The target is the endolytic transglycosylase MltG from Treponema.

Target sequence: MTVPEGLTLKKTARLFEKEGFMTAEKFIKLATDSAFLKANGIKAESAEGFLFPDTYFFGEEDTPEMMFNLIFKTFFEKTSAIPNFPKDFDELYKKIILASIVEREYQIKEEAPVIAGVFVNRLKINMGLQSCATVEYIITEIQNKKHPKRLFYEDLEIESPYNTYLYAGLPPSPIANPGYTALEAACNPAKTEYFYFRLIDPSTGKHAFSRTINEHNKADASLYLKGSPGNNN

Starting binder sequence: MKKRRKMPFFMNINGNPELVKLFLKMAAERQQYIKDQLERRASPGDSPEDFEVEMEIKYNPDTDTLRATFEFLVDDDVDVRDMLP

Here is the predicted structure of the unmutated complex.
Amino acid sequence: MTVPEGLTLKKTARLFEKEGFMTAEKFIKLATDSAFLKANGIKAESAEGFLFPDTYFFGEEDTPEMMFNLIFKTFFEKTSAIPNFPKDFDELYKKIILASIVEREYQIKEEAPVIAGVFVNRLKINMGLQSCATVEYIITEIQNKKHPKRLFYEDLEIESPYNTYLYAGLPPSPIANPGYTALEAACNPAKTEYFYFRLIDPSTGKHAFSRTINEHNKADASLYLKGSPGNNN
Amino acid sequence: MKKRRKMPFFMNINGNPELVKLFLKMAAERQQYIKDQLERRASPGDSPEDFEVEMEIKYNPDTDTLRATFEFLVDDDVDVRDMLP
Repeated sequence: MTVPEGLTLKKTARLFEKEGFMTAEKFIKLATDSAFLKANGIKAESAEGFLFPDTYFFGEEDTPEMMFNLIFKTFFEKTSAIPNFPKDFDELYKKIILASIVEREYQIKEEAPVIAGVFVNRLKINMGLQSCATVEYIITEIQNKKHPKRLFYEDLEIESPYNTYLYAGLPPSPIANPGYTALEAACNPAKTEYFYFRLIDPSTGKHAFSRTINEHNKADASLYLKGSPGNNN
Repeated sequence: MKKRRKMPFFMNINGNPELVKLFLKMAAERQQYIKDQLERRASPGDSPEDFEVEMEIKYNPDTDTLRATFEFLVDDDVDVRDMLP
């Protein structure tokens, strides 16, 4: 059973059902059972963000509870190797939340610490994170709608504590299962002055990083508009 | 078809006047950024008024938050991810 990076709790539940390991209903019931989670060191209302991406080998005698115990054991074993991974649960939970947003934003491994640095810089000045990934989470996981092909301006106005366009700080929970790269980046963000980033090469996933919105604006013009004769329409 | 849209930008001030100054600077810069994005997507027949971005700043004392709301006209089929910083 392979659990990929960036899935939500509900999408992971559907994956387990599709592969025949347990029903999505049973998966969600255990993943939101406070006593079960506390027994596994998770002082949160759900396992969102703790479903460590890995390839797991389950036998026919493995109960749903045993499958979760292995996944959570793997999470804490893998994260124990991360420099500066917090021991205090409230602090580690904040890092997992940040990592879940980074997981949805980076495409190049080396850029993950820089993207985490952008979000840390925004947090330091109480600027909203303004991540579209948090709005997508609201639409798919809270409103139970299809993953949107487009986001519209009305979507940025959806009233939710997860909406980083409406509220400062981290959302109330992780919005995906972050992998090692995103978790390491959230614990060890690059120390920069960047506040903005944008995709500049869709074929590689490379981003440009900027200190100011004016630099951000120029990066778009210099990379996509240079030598572009079609802008005369 | 263009529709009138709103986009927020906000900062929790925490009683810090330096964050007020930073907010105002960043809000003004964002207003101009939105205008630039609208101008890049100009169509034949658009007028200068179609690129104006109105900004209203409000303070919420309950959360100690400054919020700028930018109001502008944009095509109703635009994916906001193409427009936002």

All structures and binding outcomes described here are computed predictions, not measurements.

## Candidate 1: Q37M

The mutation Q37M replaces a glutamine in the binder's first helix that hydrogen bonds to target N217. For the Q37M variant, the predicted affinity holds steady, so the starting design remains the parent sequence.

Methionine gives up the bond and only grazes target D220, while binder R41 gains contact with target Y224. The bond from Q37 may be dispensable because binder D36 and R40 also engage N217.

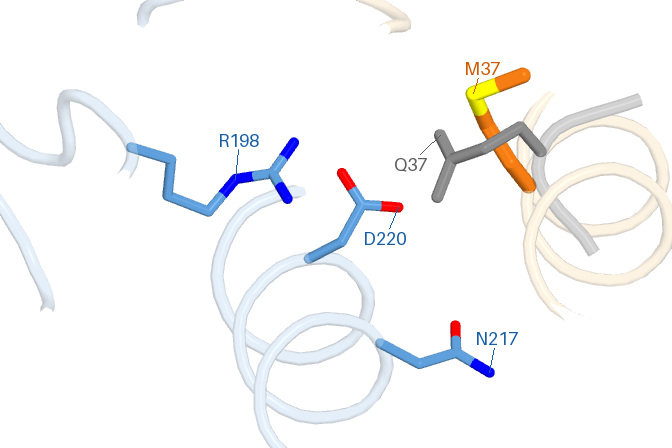
Q37M near target R198, N217 and D220, with the old side chain in gray, the new one in orange and target residues in blue. The close-ups each come from a single predicted structure, whose polar contacts are dashed; a bond that most other predictions lack is treated as absent in the text.

## Candidate 2: L22Y and D36L

Both mutations lie in the first helix, where L22 lightly touches target I125 and D36 hydrogen bonds to target N217. Predicted binding by this variant trails that of the parent sequence, which is retained.

Y22 finds no stable partner, and L36 only brushes N217. Leucine cannot hydrogen bond through its side chain, a plausible cost, but the tyrosine could also be responsible.

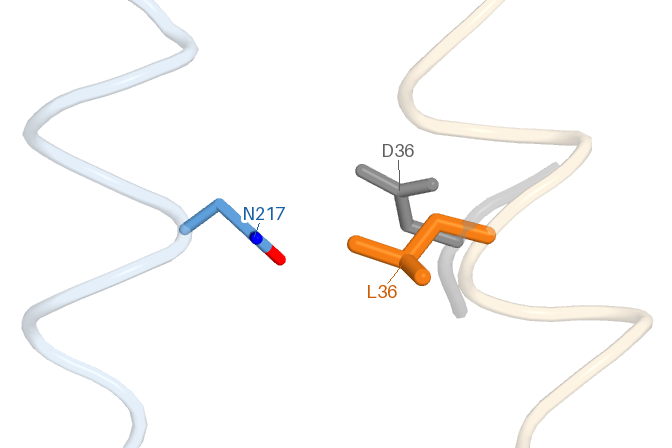
D36L beside target N217.

## Candidate 3: R30P

Binder R30, in the same helix, hydrogen bonds to target Q130 and rests against target I213. R30P, compared with the parent sequence, is predicted to reduce affinity and is set aside.

Proline loses the bond and scarcely reaches I213. Despite gains elsewhere, binder Y33 loses contact with target H216, and binder R40 loses its salt bridge to target D220. Proline lacks the backbone NH that a helix needs, so it may also disturb these neighbors.

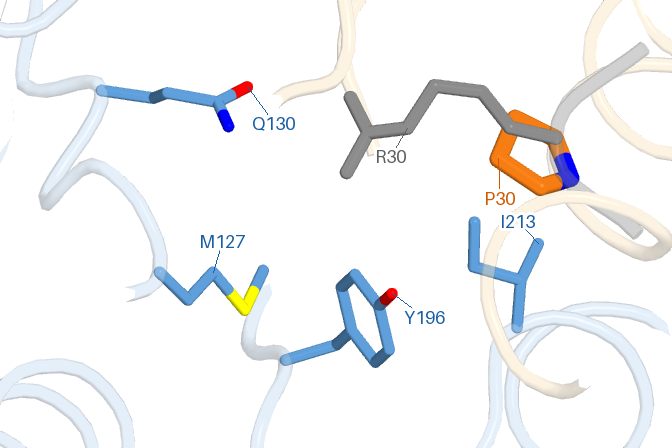
R30P near target M127, Q130, Y196 and I213.

## Candidate 4: D36V

This candidate changes only D36, the helix residue that hydrogen bonds to target N217. In terms of predicted binding, D36V is a step backward from the parent sequence and is not kept.

Valine lies against N217 but offers its amide no polar partner. Together with candidate 2, this suggests that nonpolar contact is a poor substitute for the aspartate's hydrogen bond.

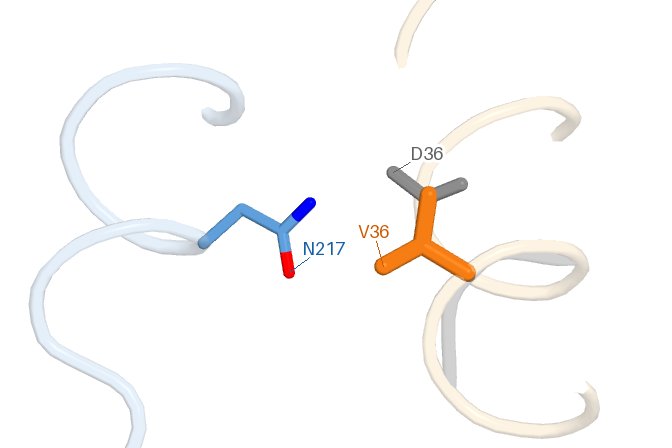
D36V beside target N217.

## Candidate 5: M26Y and R40M

In the first helix, M26 contacts target M127, while R40 hydrogen bonds to the side chain and backbone of target N217 and forms a salt bridge with D220. For this variant, the modelled affinity declines, and the parent sequence stands.

Y26 shifts to target I125, and M40 meets target Y224. Losing the arginine's polar network is a likely penalty, though it cannot be separated from the change at position 26.

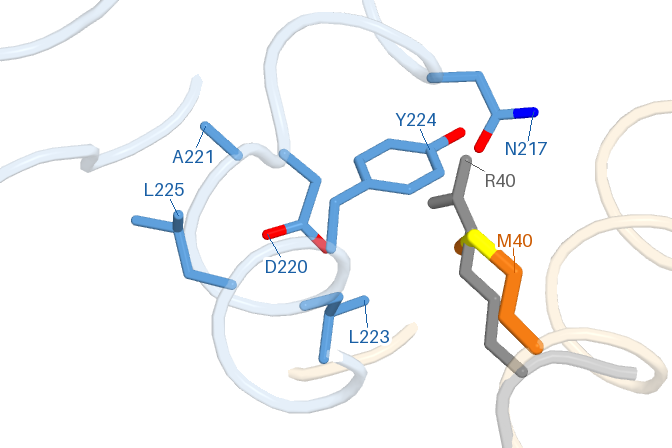
R40M near target N217, D220, L223 and Y224.

## Candidate 6: V80A

V80, in the binder's C-terminal loop, makes a backbone hydrogen bond with target L151 and touches L151, F152, Y153 and L156. Predicted binding by the V80A variant surpasses that of the parent sequence, and it becomes the new parent.

Alanine keeps the backbone bond and the contacts with L151 and Y153. The backbones of binder D76 and V78 now bond to target R150, replacing a bond from binder D77. The smaller side chain may let the loop settle more favorably, even though it touches less of the target.

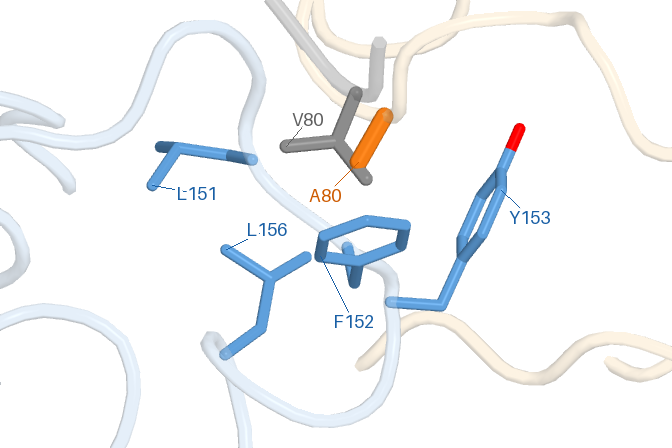
V80A near target L151, F152, Y153 and L156.

## Candidate 7: M7Q and Y33H

M7, in the binder's first strand, contacts target Y153. Y33, in the first helix, hydrogen bonds to target R198 and lies against I213, H216 and N217. The pair, compared with the parent sequence, is predicted to reduce affinity sharply and is discarded.

Q7 has little contact with Y153. H33 still touches I213 and gains a bond to N217, but loses R198 and H216. Either the more polar residue at 7 or the shorter one at 33 could account for the decline.

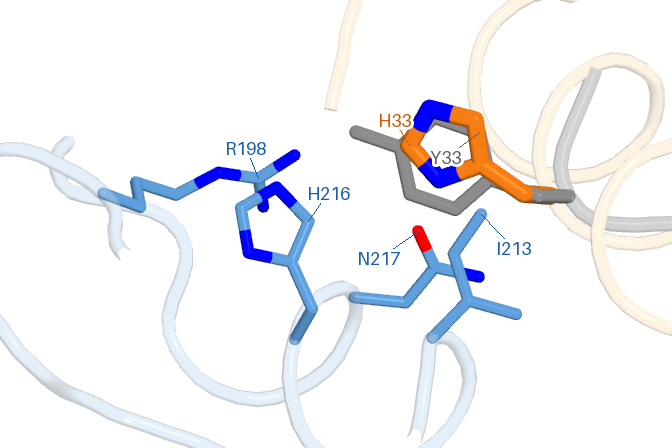
Y33H near target R198, I213, H216 and N217.

## Candidate 8: R30Q and R67N

Binder R30 bonds to target Q130 and touches I213, while R67, in the third strand, touches target L166 and bonds to its backbone. In terms of predicted binding, the pair is a large step backward, so the parent sequence is unchanged.

Q30 keeps the I213 contact without bonding to Q130, and N67 has no lasting target contact. Both replacements are polar but appear too short to reach the arginines' bonding partners. Their separate costs are unknown.

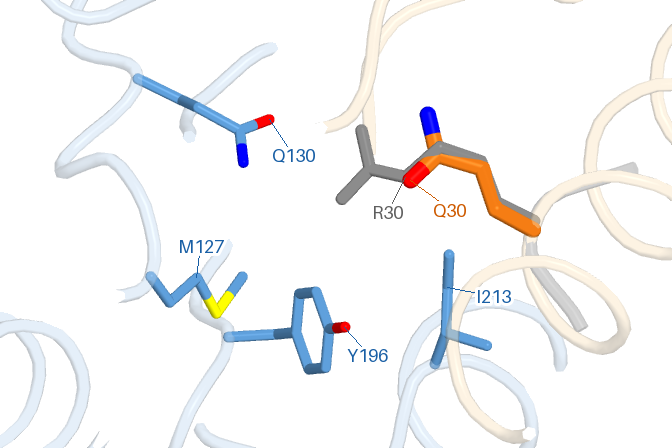
R30Q near target M127, Q130, Y196 and I213.

## Candidate 9: R30Y

Here tyrosine alone replaces binder R30, the partner of target Q130 and I213. For the R30Y variant, the predicted affinity declines, and the mutation is dropped.

The ring touches target Y196 and I213 but makes no bond to Q130. Proline, glutamine and tyrosine all lose that bond, and all occur in variants predicted to bind less well, which suggests that arginine's long reach and hydrogen bond donors matter here.

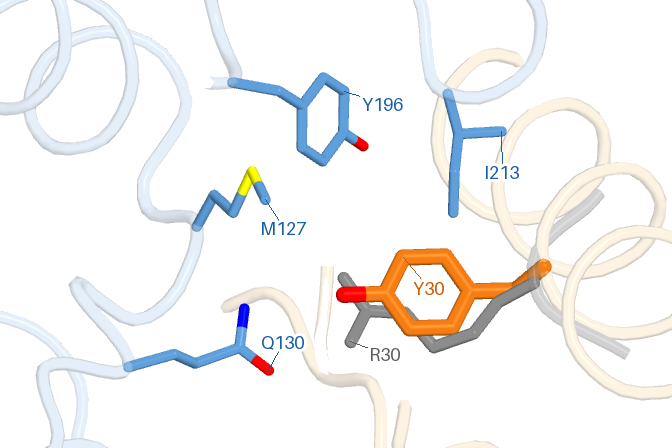
R30Y near target M127, Q130, Y196 and I213.

## Candidate 10: F9M and F10M

In the first strand, F9 contacts target M127, and F10 spreads across target G128 and the loop from Y165 to A168. Modelled binding by this variant resembles that of the parent sequence, which stays in place.

M9 makes no persistent contact. M10 retains target L166, Y167 and A168, and binder P8 gains L166. Neither aromatic ring seems essential, although opposing effects could be canceling.

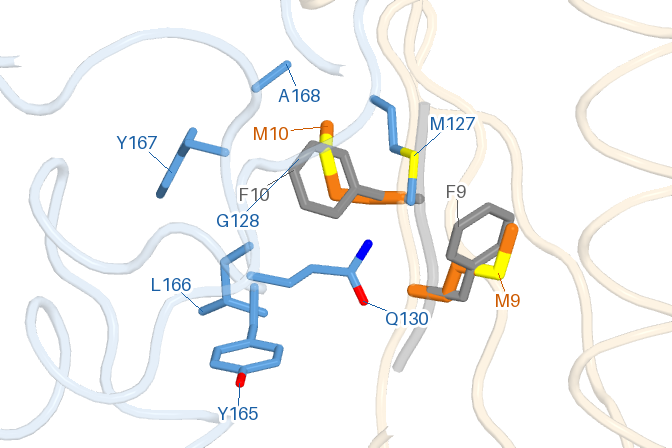
F9M and F10M near target M127, G128 and Y165 to A168.

## Candidate 11: M7I and F10M

These first-strand mutations replace M7, which touches target Y153, and F10, which covers target G128 and Y165 to A168. The pair, compared with the parent sequence, is predicted to enhance affinity. Both mutations join V80A in the new parent.

I7 reaches target L156 as well as Y153, and M10 and P8 make the same contacts as in candidate 10. The backbone of binder V78 also gains a bond to Y153. Isoleucine suits a strand and may fill this hydrophobic patch better, but neither mutation is tested alone, so the credit belongs to the pair.

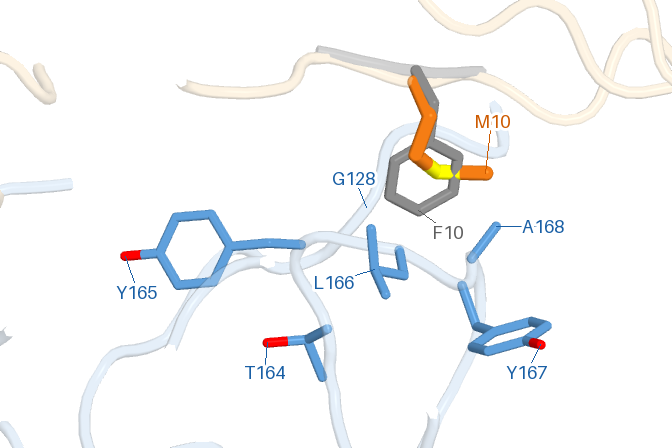
F10M near target G128 and Y165 to A168.

## Candidate 12: V74I

V74, in the binder's third strand, now only skims target Y153. In terms of predicted binding, V74I is neither a gain nor a loss, and the parent sequence keeps valine.

Isoleucine's contact with Y153 is just as slight. The position probably lies too near the edge of the interface for an added methylene to matter.

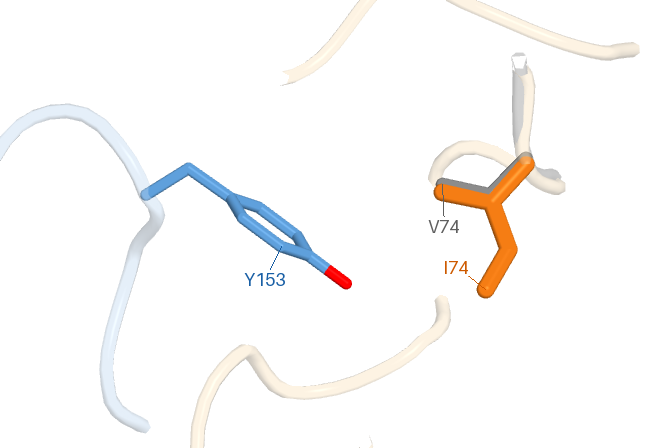
V74I beside target Y153.

## Candidate 13: D76Y and V78I

Both residues sit in the C-terminal loop and hydrogen bond through their backbones, D76 to target R150 and V78 to target R150 and Y153. For this variant, the computed affinity holds steady, and neither mutation is adopted.

I78 preserves its bonds, whereas Y76 only brushes R150. Backbone bonds need no particular side chain, which may explain the tolerance at 78, and the bond from 76 appears expendable.

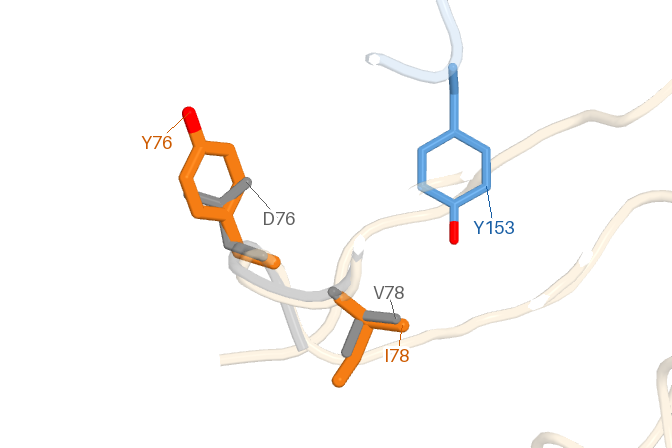
D76Y and V78I near target Y153.

## Candidate 14: R67I

Binder R67, in the third strand, touches target L166 and hydrogen bonds to its backbone. Predicted binding by the R67I variant resembles that of the parent sequence, which is retained.

Isoleucine loses these interactions, so they seem to contribute little. This points toward R30Q in the decline of candidate 8, although the parent differs and asparagine may suit a strand less well than isoleucine.

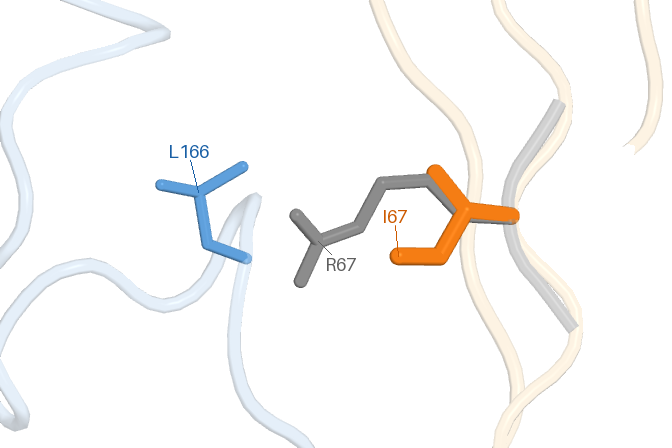
R67I near target L166.

## Candidate 15: R81Y

R81, in the C-terminal loop, contacts target C132 and L151, forms a salt bridge with E136, and bonds through its backbone to N232. R81Y, compared with the parent sequence, is predicted to preserve affinity and is not carried forward.

Tyrosine keeps C132 and L151, adds target R150, and hydrogen bonds to E136, while neighboring loop bonds rearrange. A long side chain ending in a donor seems sufficient, even without a positive charge.

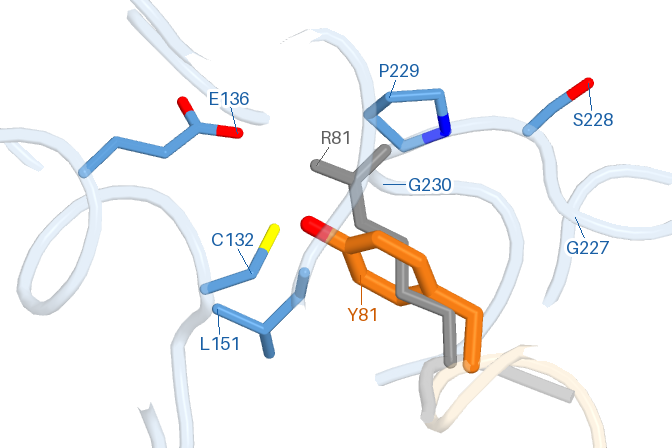
R81Y near target C132, E136, L151 and P229.

## Candidate 16: D36V and F72M

D36, in the first helix, bonds to target N217, and F72, in the third strand, lies against target Y153. In terms of predicted binding, the pair falls far behind the parent sequence and is set aside.

V36 and M72 each keep only marginal contact with those partners. D36V alone is unfavorable in candidate 4, and losing the aromatic contact with Y153 may add to the cost, though F72M is not tested separately.

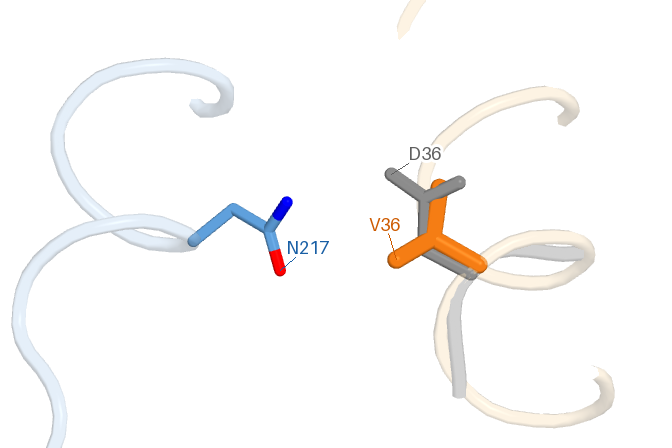
D36V beside target N217.

## Candidate 17: V78T and P85K

The backbone of loop residue V78 bonds to target R150 and Y153. The binder's terminal P85 rests against target Y196 and I213 and shares a backbone bond with N233. For this variant, the predicted affinity declines steeply, and the parent sequence stands.

T78 loses its backbone bonds. K85 trades proline's contacts for a salt bridge with target E105 and a backbone bond to H216. The new interactions apparently fail to compensate, but either mutation could be the main cause.

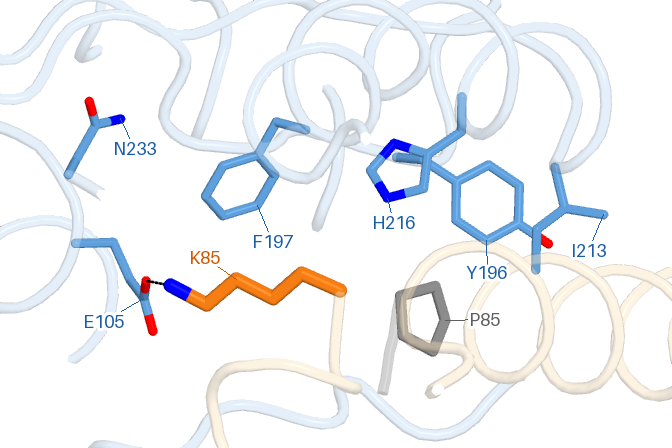
P85K near target E105, Y196, I213, H216 and N233.

## What the predictions favor

The best design is candidate 11, which carries M7I, F10M and V80A and is predicted to bind far better than the starting design.

Final binder sequence: MKKRRKIPFMMNINGNPELVKLFLKMAAERQQYIKDQLERRASPGDSPEDFEVEMEIKYNPDTDTLRATFEFLVDDDVDARDMLP

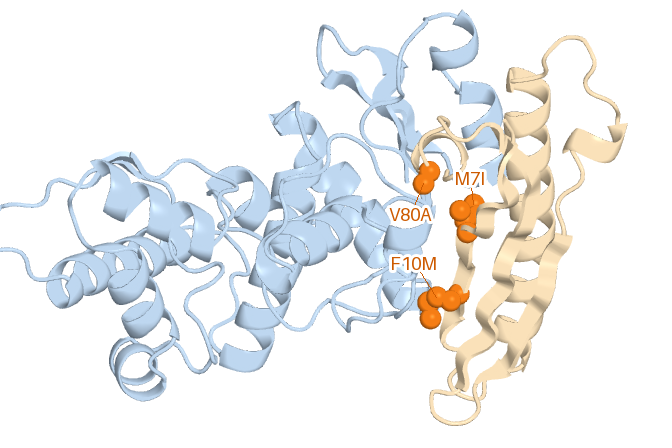
The final complex, with the target in pale blue, the binder in pale orange and the side chains that differ from the start as orange spheres.

Along the binder's first helix, the predictions favor side chains that can hydrogen bond: R30 for target Q130 and D36 for target N217. They also support keeping Y33 for target R198 and R40 for target N217 and D220, though these change only in pairs.

Around target Y153, L156 and L166 to A168, the predictions favor hydrophobic binder residues, namely I7 and M10 together, and probably F72. In the C-terminal loop, they favor a small residue at 80, backbone bonds to target R150, L151 and Y153, and probably P85 against target Y196 and I213. Binder position 81 accepts arginine or tyrosine as a partner for target E136, and positions 37, 67 and 74 tolerate the nonpolar replacements tried.

The changes to avoid, on these predictions, are proline or tyrosine at binder position 30, a nonpolar residue at 36, and combinations that give up the contacts of R30, Y33, R40, F72 or P85, even when new contacts appear in their place.